The target is 3-dehydroquinate dehydratase from Bacteroidota, an enzyme of the shikimate pathway. The site lies near its C-terminus, where an exposed strand runs beside a helix, and the binder was a 93-residue miniprotein. Every structure and binding effect described here was predicted by computer rather than measured.

Target sequence: MSEKRFHIAIVNGPNLNLLGKREPEIYGTMPFEEYLPMLRSKYEDIEIDYYQSNHEGDLIDYLQQTDEREEVVGIVLNAGGYTHTSIALRDTVAAISKRVIEVHISDPRKRESFRAISYLSDVVAATFSGYLLLGYDMGIDYLLFSDRK

Starting binder: MPVITFKTDDKEEGLEFLIKNLAKALLEKDFEIELKSKGGKIYYYDGKEYYVIDDNAEFEIKSGDKKYRATIEIKKNDDGLYEFTMYSEEIKQ

Co-folded model of the target and the binder:
Amino acid sequence: MSEKRFHIAIVNGPNLNLLGKREPEIYGTMPFEEYLPMLRSKYEDIEIDYYQSNHEGDLIDYLQQTDEREEVVGIVLNAGGYTHTSIALRDTVAAISKRVIEVHISDPRKRESFRAISYLSDVVAATFSGYLLLGYDMGIDYLLFSDRK
Amino acid sequence: MPVITFKTDDKEEGLEFLIKNLAKALLEKDFEIELKSKGGKIYYYDGKEYYVIDDNAEFEIKSGDKKYRATIEIKKNDDGLYEFTMYSEEIKQ
């Protein structure tokens, strides 16, 4: 009988593939492809799955497919701009059984009024917003913390 | 605006989780917490100082040369879980 390995899925929405590449004052200072190995090294006891898409439907399909995987403990989602616009993504998060943790990198000093509302905040298990890339660490820690219950 | 929100069934464990993640966010090994509200209590766990809050609390966090102001709200929801919400911001001088 093969030994199962627990997974946490990280899902990045639109434009998060630009982190640390262009306009670092807008997208941050480190590419996520550089951060991901650091997370995997830090959390050696689990397998971290990664998916990024700029397309709403891709994110929805990935969340539904991931929800069917018994080895997945939970999902850390940074939906990017869809956080503020996508009822469809919100409805997906509400419908699946896996816990979804909301993460935002966003500089809290940004003052765009249309970013004040999250359609995800009342359907996720936790939110970690404005702590740059450390929000992903916090989301993983929460899933591991709450899983022991 | 930086925010942490989560749910747990144990208030003390929730506070411990919050303090540990606050330490990570500050990127400093040493930090000091000063309670500014009158409604808070200090709770000691594993040689570390923790704050037990009945409603809202405001405190300052000093980490290296930086200072932060934080507000914590704890509510017991309809499912019997404690819902934590923390807002924080850097105090610039």

The target's strand, A126 to S129, leads through G130 and Y131 into a helix bearing M138, D141, Y142 and F145, followed by R148 and K149. The binder paired its first strand with the target's and laid its first helix alongside. Mutations are always in the binder, and residues numbered above 100 are always the target's.

The first mutant was I4→Y + F6→L + T8→I + E13→N. I4 had nestled among F128, Y131 and M138, and F6 against Y142, while T8 and E13 both touched F145 and bonded to K149 and R148, respectively. One would expect this mutant to bind far more weakly than the starting design. No reliable pose emerged. Tyrosine may have crowded the space around position 4, though any of the mutations could have contributed.

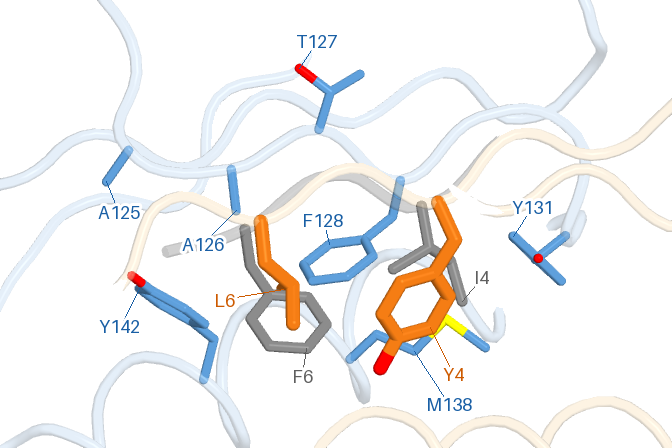
I4→Y and F6→L near the target's F128, Y131, M138 and Y142, with old side chains gray, new ones orange and target residues blue. Each close-up shows one of several predicted models, with close polar atoms joined by dashes; a bond that most other predictions lack is treated as absent in the text.

In D9→E + E13→Q + F17→H, the acids had formed salt bridges with K149 and R148, and F17 had lain against F128, D141, Y142 and F145. Set against the starting design, predicted binding was much weaker. Both bridges disappeared, H17 packed only on Y142, and N21 left M138. A smaller, polar ring is probably a poor filler for this largely aromatic patch.

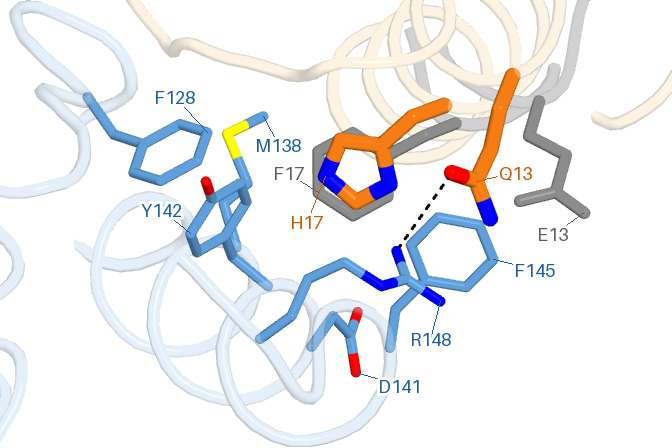
F17→H and E13→Q beside the target's F128, Y142, F145 and R148.

Next came V3→I + K7→N + D9→R + F17→Y. V3 and K7 had made backbone hydrogen bonds to S129 and Y142, D9 had paired with K149, and F17 had occupied the aromatic patch. Computed binding was severely impaired. The backbone bonds survived, and Y17 kept the ring's contacts while bonding to the backbone of M138, but R9 found no partner. Burying a hydroxyl or bringing arginine near the target's basic tail may have been costly.

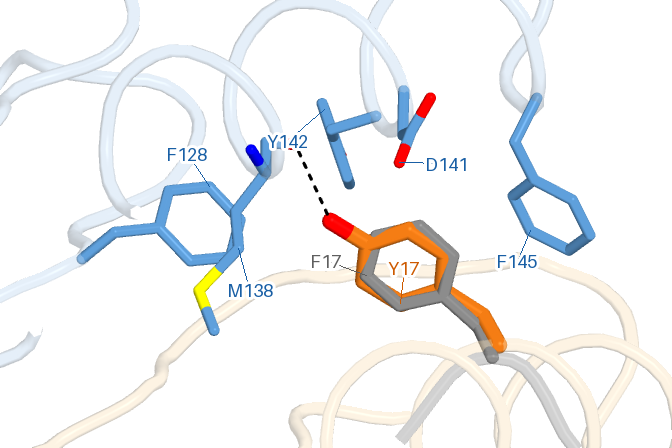
F17→Y among the target's F128, M138, D141, Y142 and F145.

P2→S + V3→M + T5→K altered the start of the chain, where P2 had rested on G130 and Y131, and V3 and T5 had paired backbones with S129 and T127. With these mutations the complex was predicted to form more readily, and this became the working design. S2 added a hydrogen bond to the backbone of G130, and M3 reached over to T127, although D9 lost its salt bridge. Extra contact along an intact strand pairing plausibly explains the gain.

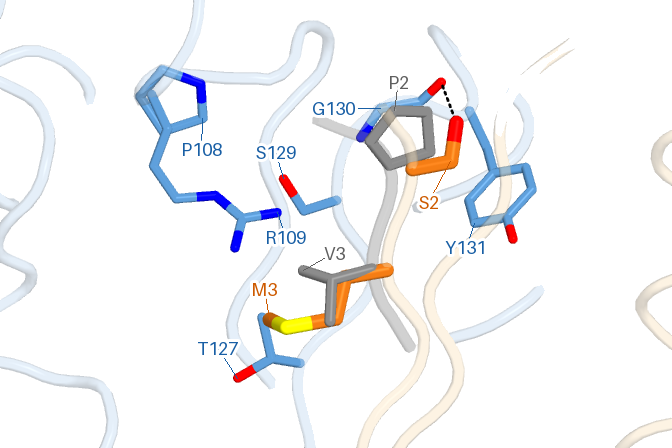
P2→S and V3→M along the target's T127, S129, G130 and Y131.

I4→W + T8→E + D9→E + M86→Y replaced the isoleucine between F128, Y131 and M138, a threonine on F145, a by now unpartnered aspartate and a methionine grazing Y131. The mutant was modelled to bind far worse than the working design. It could not be placed with confidence. As with tyrosine, a large ring at position 4 may simply not have fitted.

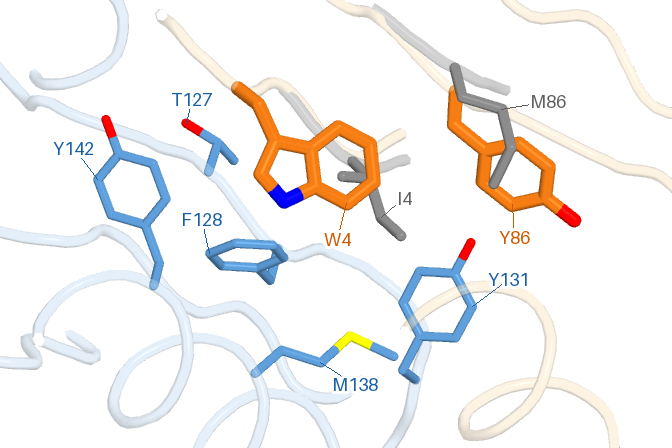
I4→W and M86→Y, laid onto the earlier design's pose, near the target's F128, Y131 and M138.

In S2→P + K7→P + T8→A, S2 had bonded to G130, K7 had bonded through its backbone to Y142, and T8 had touched F145. Here predicted binding held steady, and the working design was kept. P2 still packed on G130 and Y131, P7 and A8 preserved their predecessors' contacts, and E13 regained its bridge to R148. The serine's hydrogen bond thus seemed dispensable.

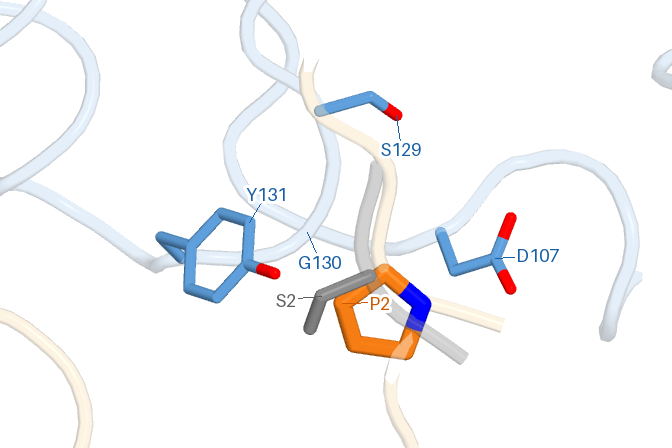
S2→P beside the target's G130 and Y131.

I4→V + F6→K + A25→T changed the residue between F128, Y131 and M138, the ring on A126 and Y142, and an alanine against Y131. One would expect much looser binding than with the working design. There was no trustworthy pose to inspect. Putting a charge on the strand's hydrophobic face while trimming its neighbor probably undermined the packing.

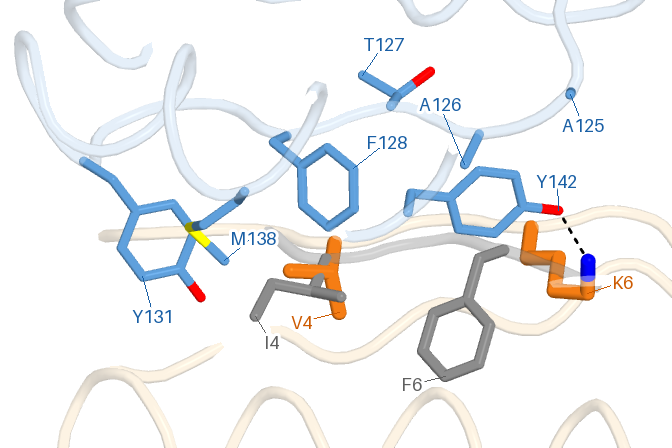
I4→V and F6→K near the target's A126, F128, M138 and Y142.

D9→Q + N21→A + K24→E + A25→T fell mostly on the binder's helix. D9 had been free, N21 had touched M138, K24 had bridged to D141 near the target's K42, and A25 had met Y131. Mutant and working design were equivalent in predicted binding. A21 scarcely reached M138 and E24 faced the like charge of D141, but T25 packed on L134 and M138, and L26 on Y131. New packing may have offset the lost bridge.

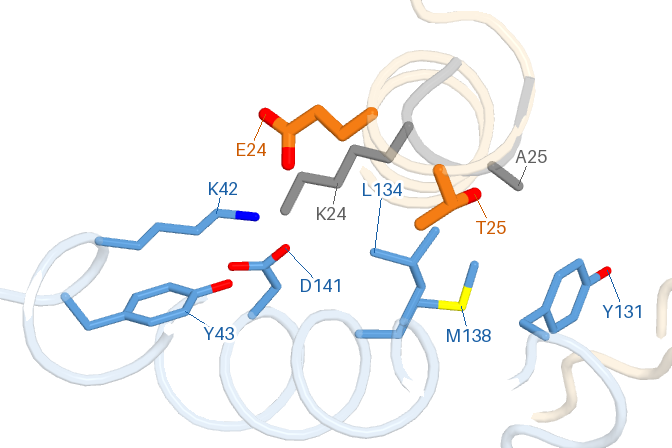
A25→T and K24→E near the target's K42, L134, M138 and D141.

With S2→N + K24→R + Y87→F, the outgoing residues had bonded to G130, paired with D141 and leaned on R109, respectively. Computed binding was preserved, leaving the working design in place. N2 and R24 reproduced the old interactions, as their similar chemistry would suggest. F87 only brushed R109, so that contact probably mattered little.

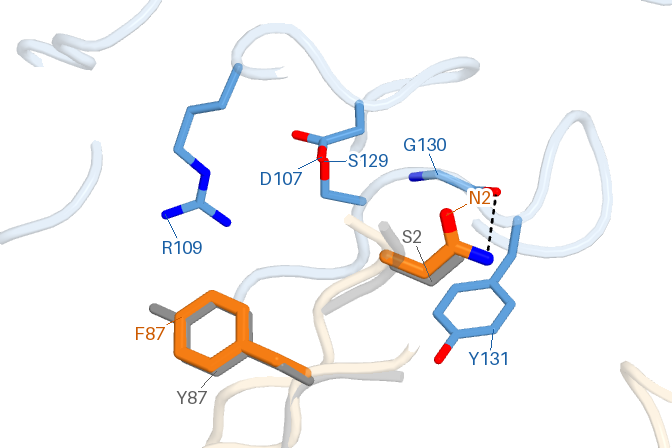
S2→N and Y87→F near the target's R109, G130 and Y131.

Then came S2→P + N21→Q + E34→T + S88→N. S2 had bonded to G130, N21 had touched M138, E34 had made no lasting target contact, and S88 had hydrogen-bonded to Y131. The complex was expected to form more readily, and this mutant became the working design. N88 both bonded to Y131 and packed against it, Q21 stayed on M138, and D9 recovered its bridge to K149, while Y87 left R109. Fuller contact with Y131 is a reasonable explanation, though no mutation was tested alone.

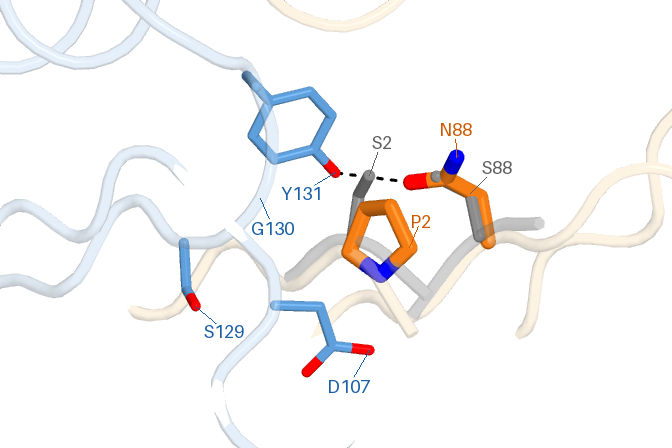
S2→P and S88→N around the target's G130 and Y131.

M3→V + T8→A + I72→V + N88→S involved the methionine on T127, the threonine on F145, an isoleucine without target contacts and the asparagine on Y131. This mutant was predicted to bind worse than the new working design. V3 and S88 kept their hydrogen bonds but lost their packing, F6 left A126, and D9 switched from K149 to R148. Since A8 had been tolerated before, the shorter side chains at 3 and 88 are the likelier causes.

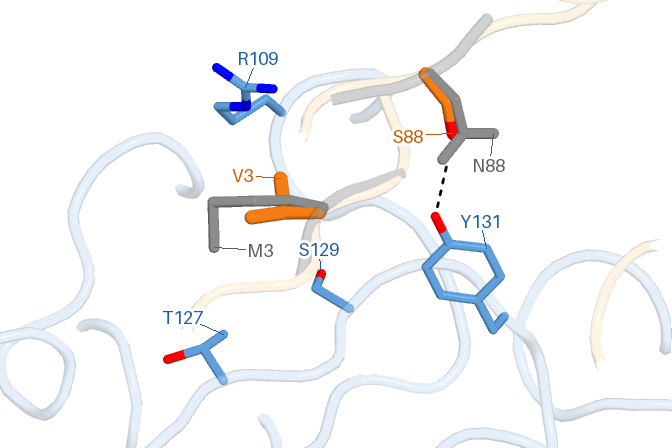
M3→V and N88→S beside the target's T127, S129 and Y131.

In M3→N + F6→W + Q21→F + K24→M, the original residues had contacted T127, A126 and Y142, M138, and D141, in that order. Here modelled binding fell steeply. The binder shifted, pulling P2 off G130 and Y131. N3 bonded to D107 and R109, F21 reached F128 and Y142, and M24 spread over the target's helix without a salt bridge. The larger rings may have displaced the binder, at a cost the new contacts did not repay.

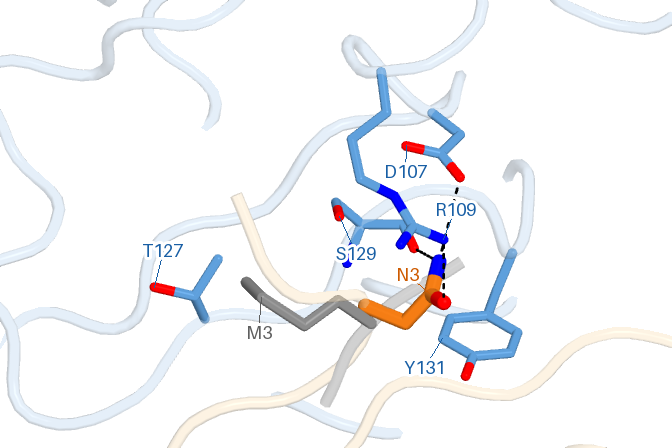
M3→N among the target's D107, R109, S129 and Y131.

Of the residues changed in K7→P + T71→I + Y87→T, only K7 had engaged the target, through its backbone bond to Y142. One would expect binding as tight as the working design's, which was retained. P7 kept the bond and the other two stayed clear, though F6 lost touch with A126. Proline retains a backbone carbonyl, presumably all that Y142 needed.

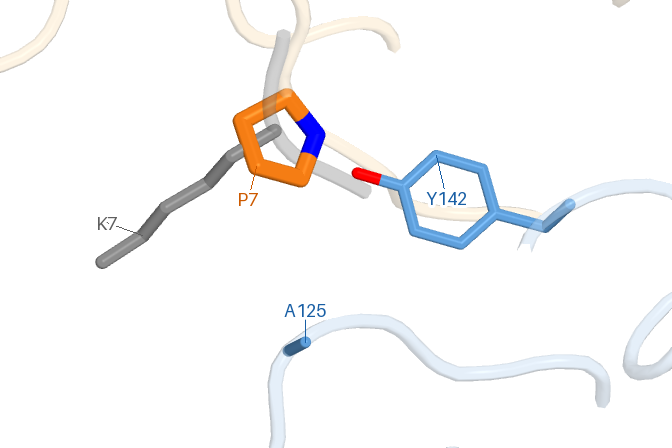
K7→P next to the target's A125 and Y142.

K5→Y + T8→Y + E13→I replaced a lysine paired by its backbone with T127 and two residues resting on F145. Against the working design, the prediction was a draw. Y5 maintained the pairing, Y8 touched F145 and S146, and I13 stayed on F145, while D9 lost its bridge. These positions seemed exposed enough to accept quite different side chains.

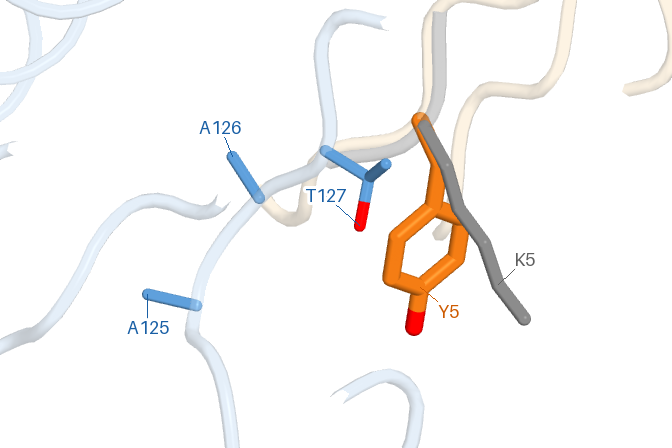
K5→Y along the target's A125, A126 and T127.

I4→V + F17→W + A25→L returned to the hydrophobic center, where I4 had touched F128, Y131 and M138, F17 had filled the aromatic patch, and A25 had met Y131. Predicted binding was impaired. V4 no longer reached M138, and L25 moved onto it from Y131. W17 kept the ring's partners, but T8 and Q21 lost theirs, suggesting that the redistributed bulk fitted less snugly.

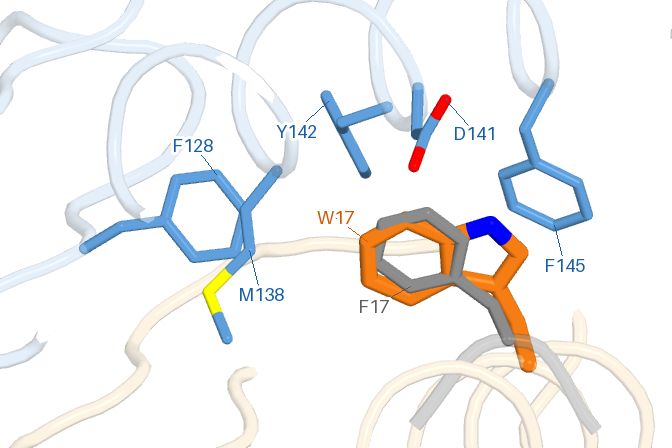
F17→W among the target's F128, M138, D141, Y142 and F145.

In K5→L + E13→K + F17→K, K5 had paired with T127, E13 had touched F145, and F17 had lain against F128, D141, Y142 and F145. The complex was computed to form far less readily. No convincing pose was found. Lysine at 17 probably traded aromatic packing for a buried charge, and K13 may have been repelled by R148.

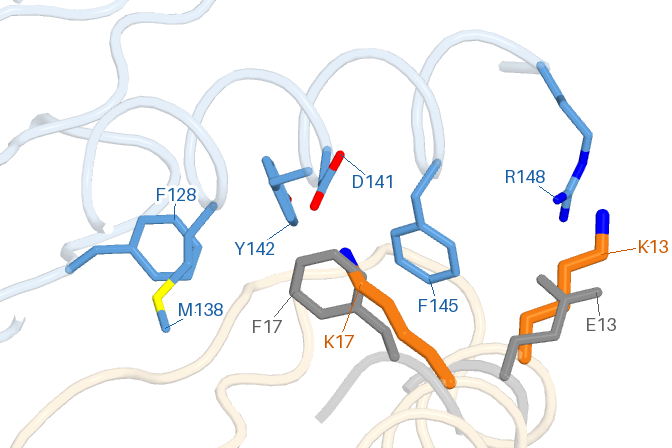
F17→K and E13→K, laid onto the earlier design's pose, near the target's F128, Y142, F145 and R148.

D9→E + E13→D + K24→R conserved the charges of residues that had bridged to K149, touched F145 and bridged to D141. The mutant was predicted to bind about as well as the working design, which stayed. E9 lost its partner and D13 remained on F145. R24 kept D141, bonded to the target's Y43 and packed on L134 and D137. These peripheral changes may have cancelled out, or simply counted for little.

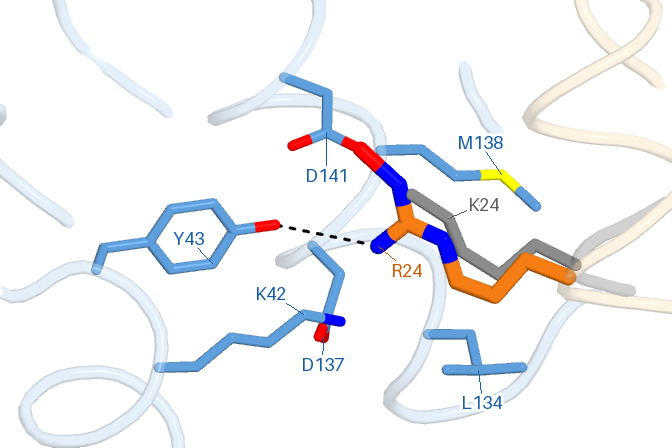
K24→R near the target's K42, Y43, L134, D137 and D141.

The best design overall was therefore the tenth mutant, which differed from the start by V3→M + T5→K + N21→Q + E34→T + S88→N. It had a confidently modelled interface and was predicted to bind far better than the starting design.

Final binder: MPMIKFKTDDKEEGLEFLIKQLAKALLEKDFEITLKSKGGKIYYYDGKEYYVIDDNAEFEIKSGDKKYRATIEIKKNDDGLYEFTMYNEEIKQ

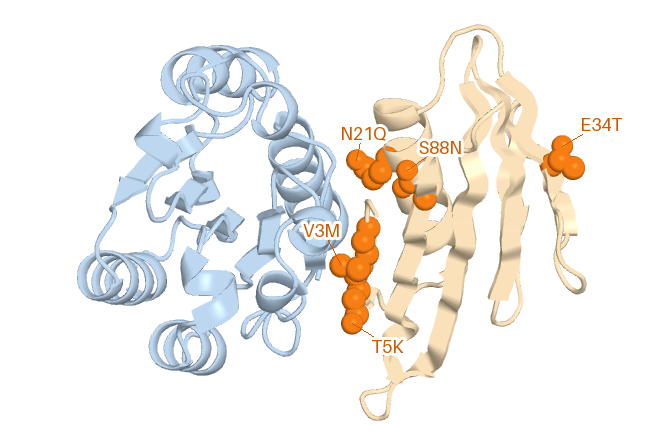
The whole final complex, with the target pale blue, the binder pale orange and side chains that differ from the start as orange spheres.

For this target, the predictions favor a binder strand that pairs with T127 and S129 through positions 5 and 3, backed by closely fitted hydrophobic residues: isoleucine at 4 against F128, Y131 and M138, phenylalanine at 6 on Y142, and phenylalanine at 17 among F128, Y142 and F145. Every mutant that altered one of these three fared worse, although always alongside other mutations. The gains came with modest additions at the margin, most plausibly methionine at 3 lying on T127 and asparagine at 88 bonding and packing with Y131.

Positions 2, 5, 7, 8 and 13 accepted varied side chains, and the salt bridges from 9, 13 and 24 appeared optional. What the predictions discourage is charge, polar rings or a change of size in the hydrophobic center, and possibly positive charge facing R148 and K149.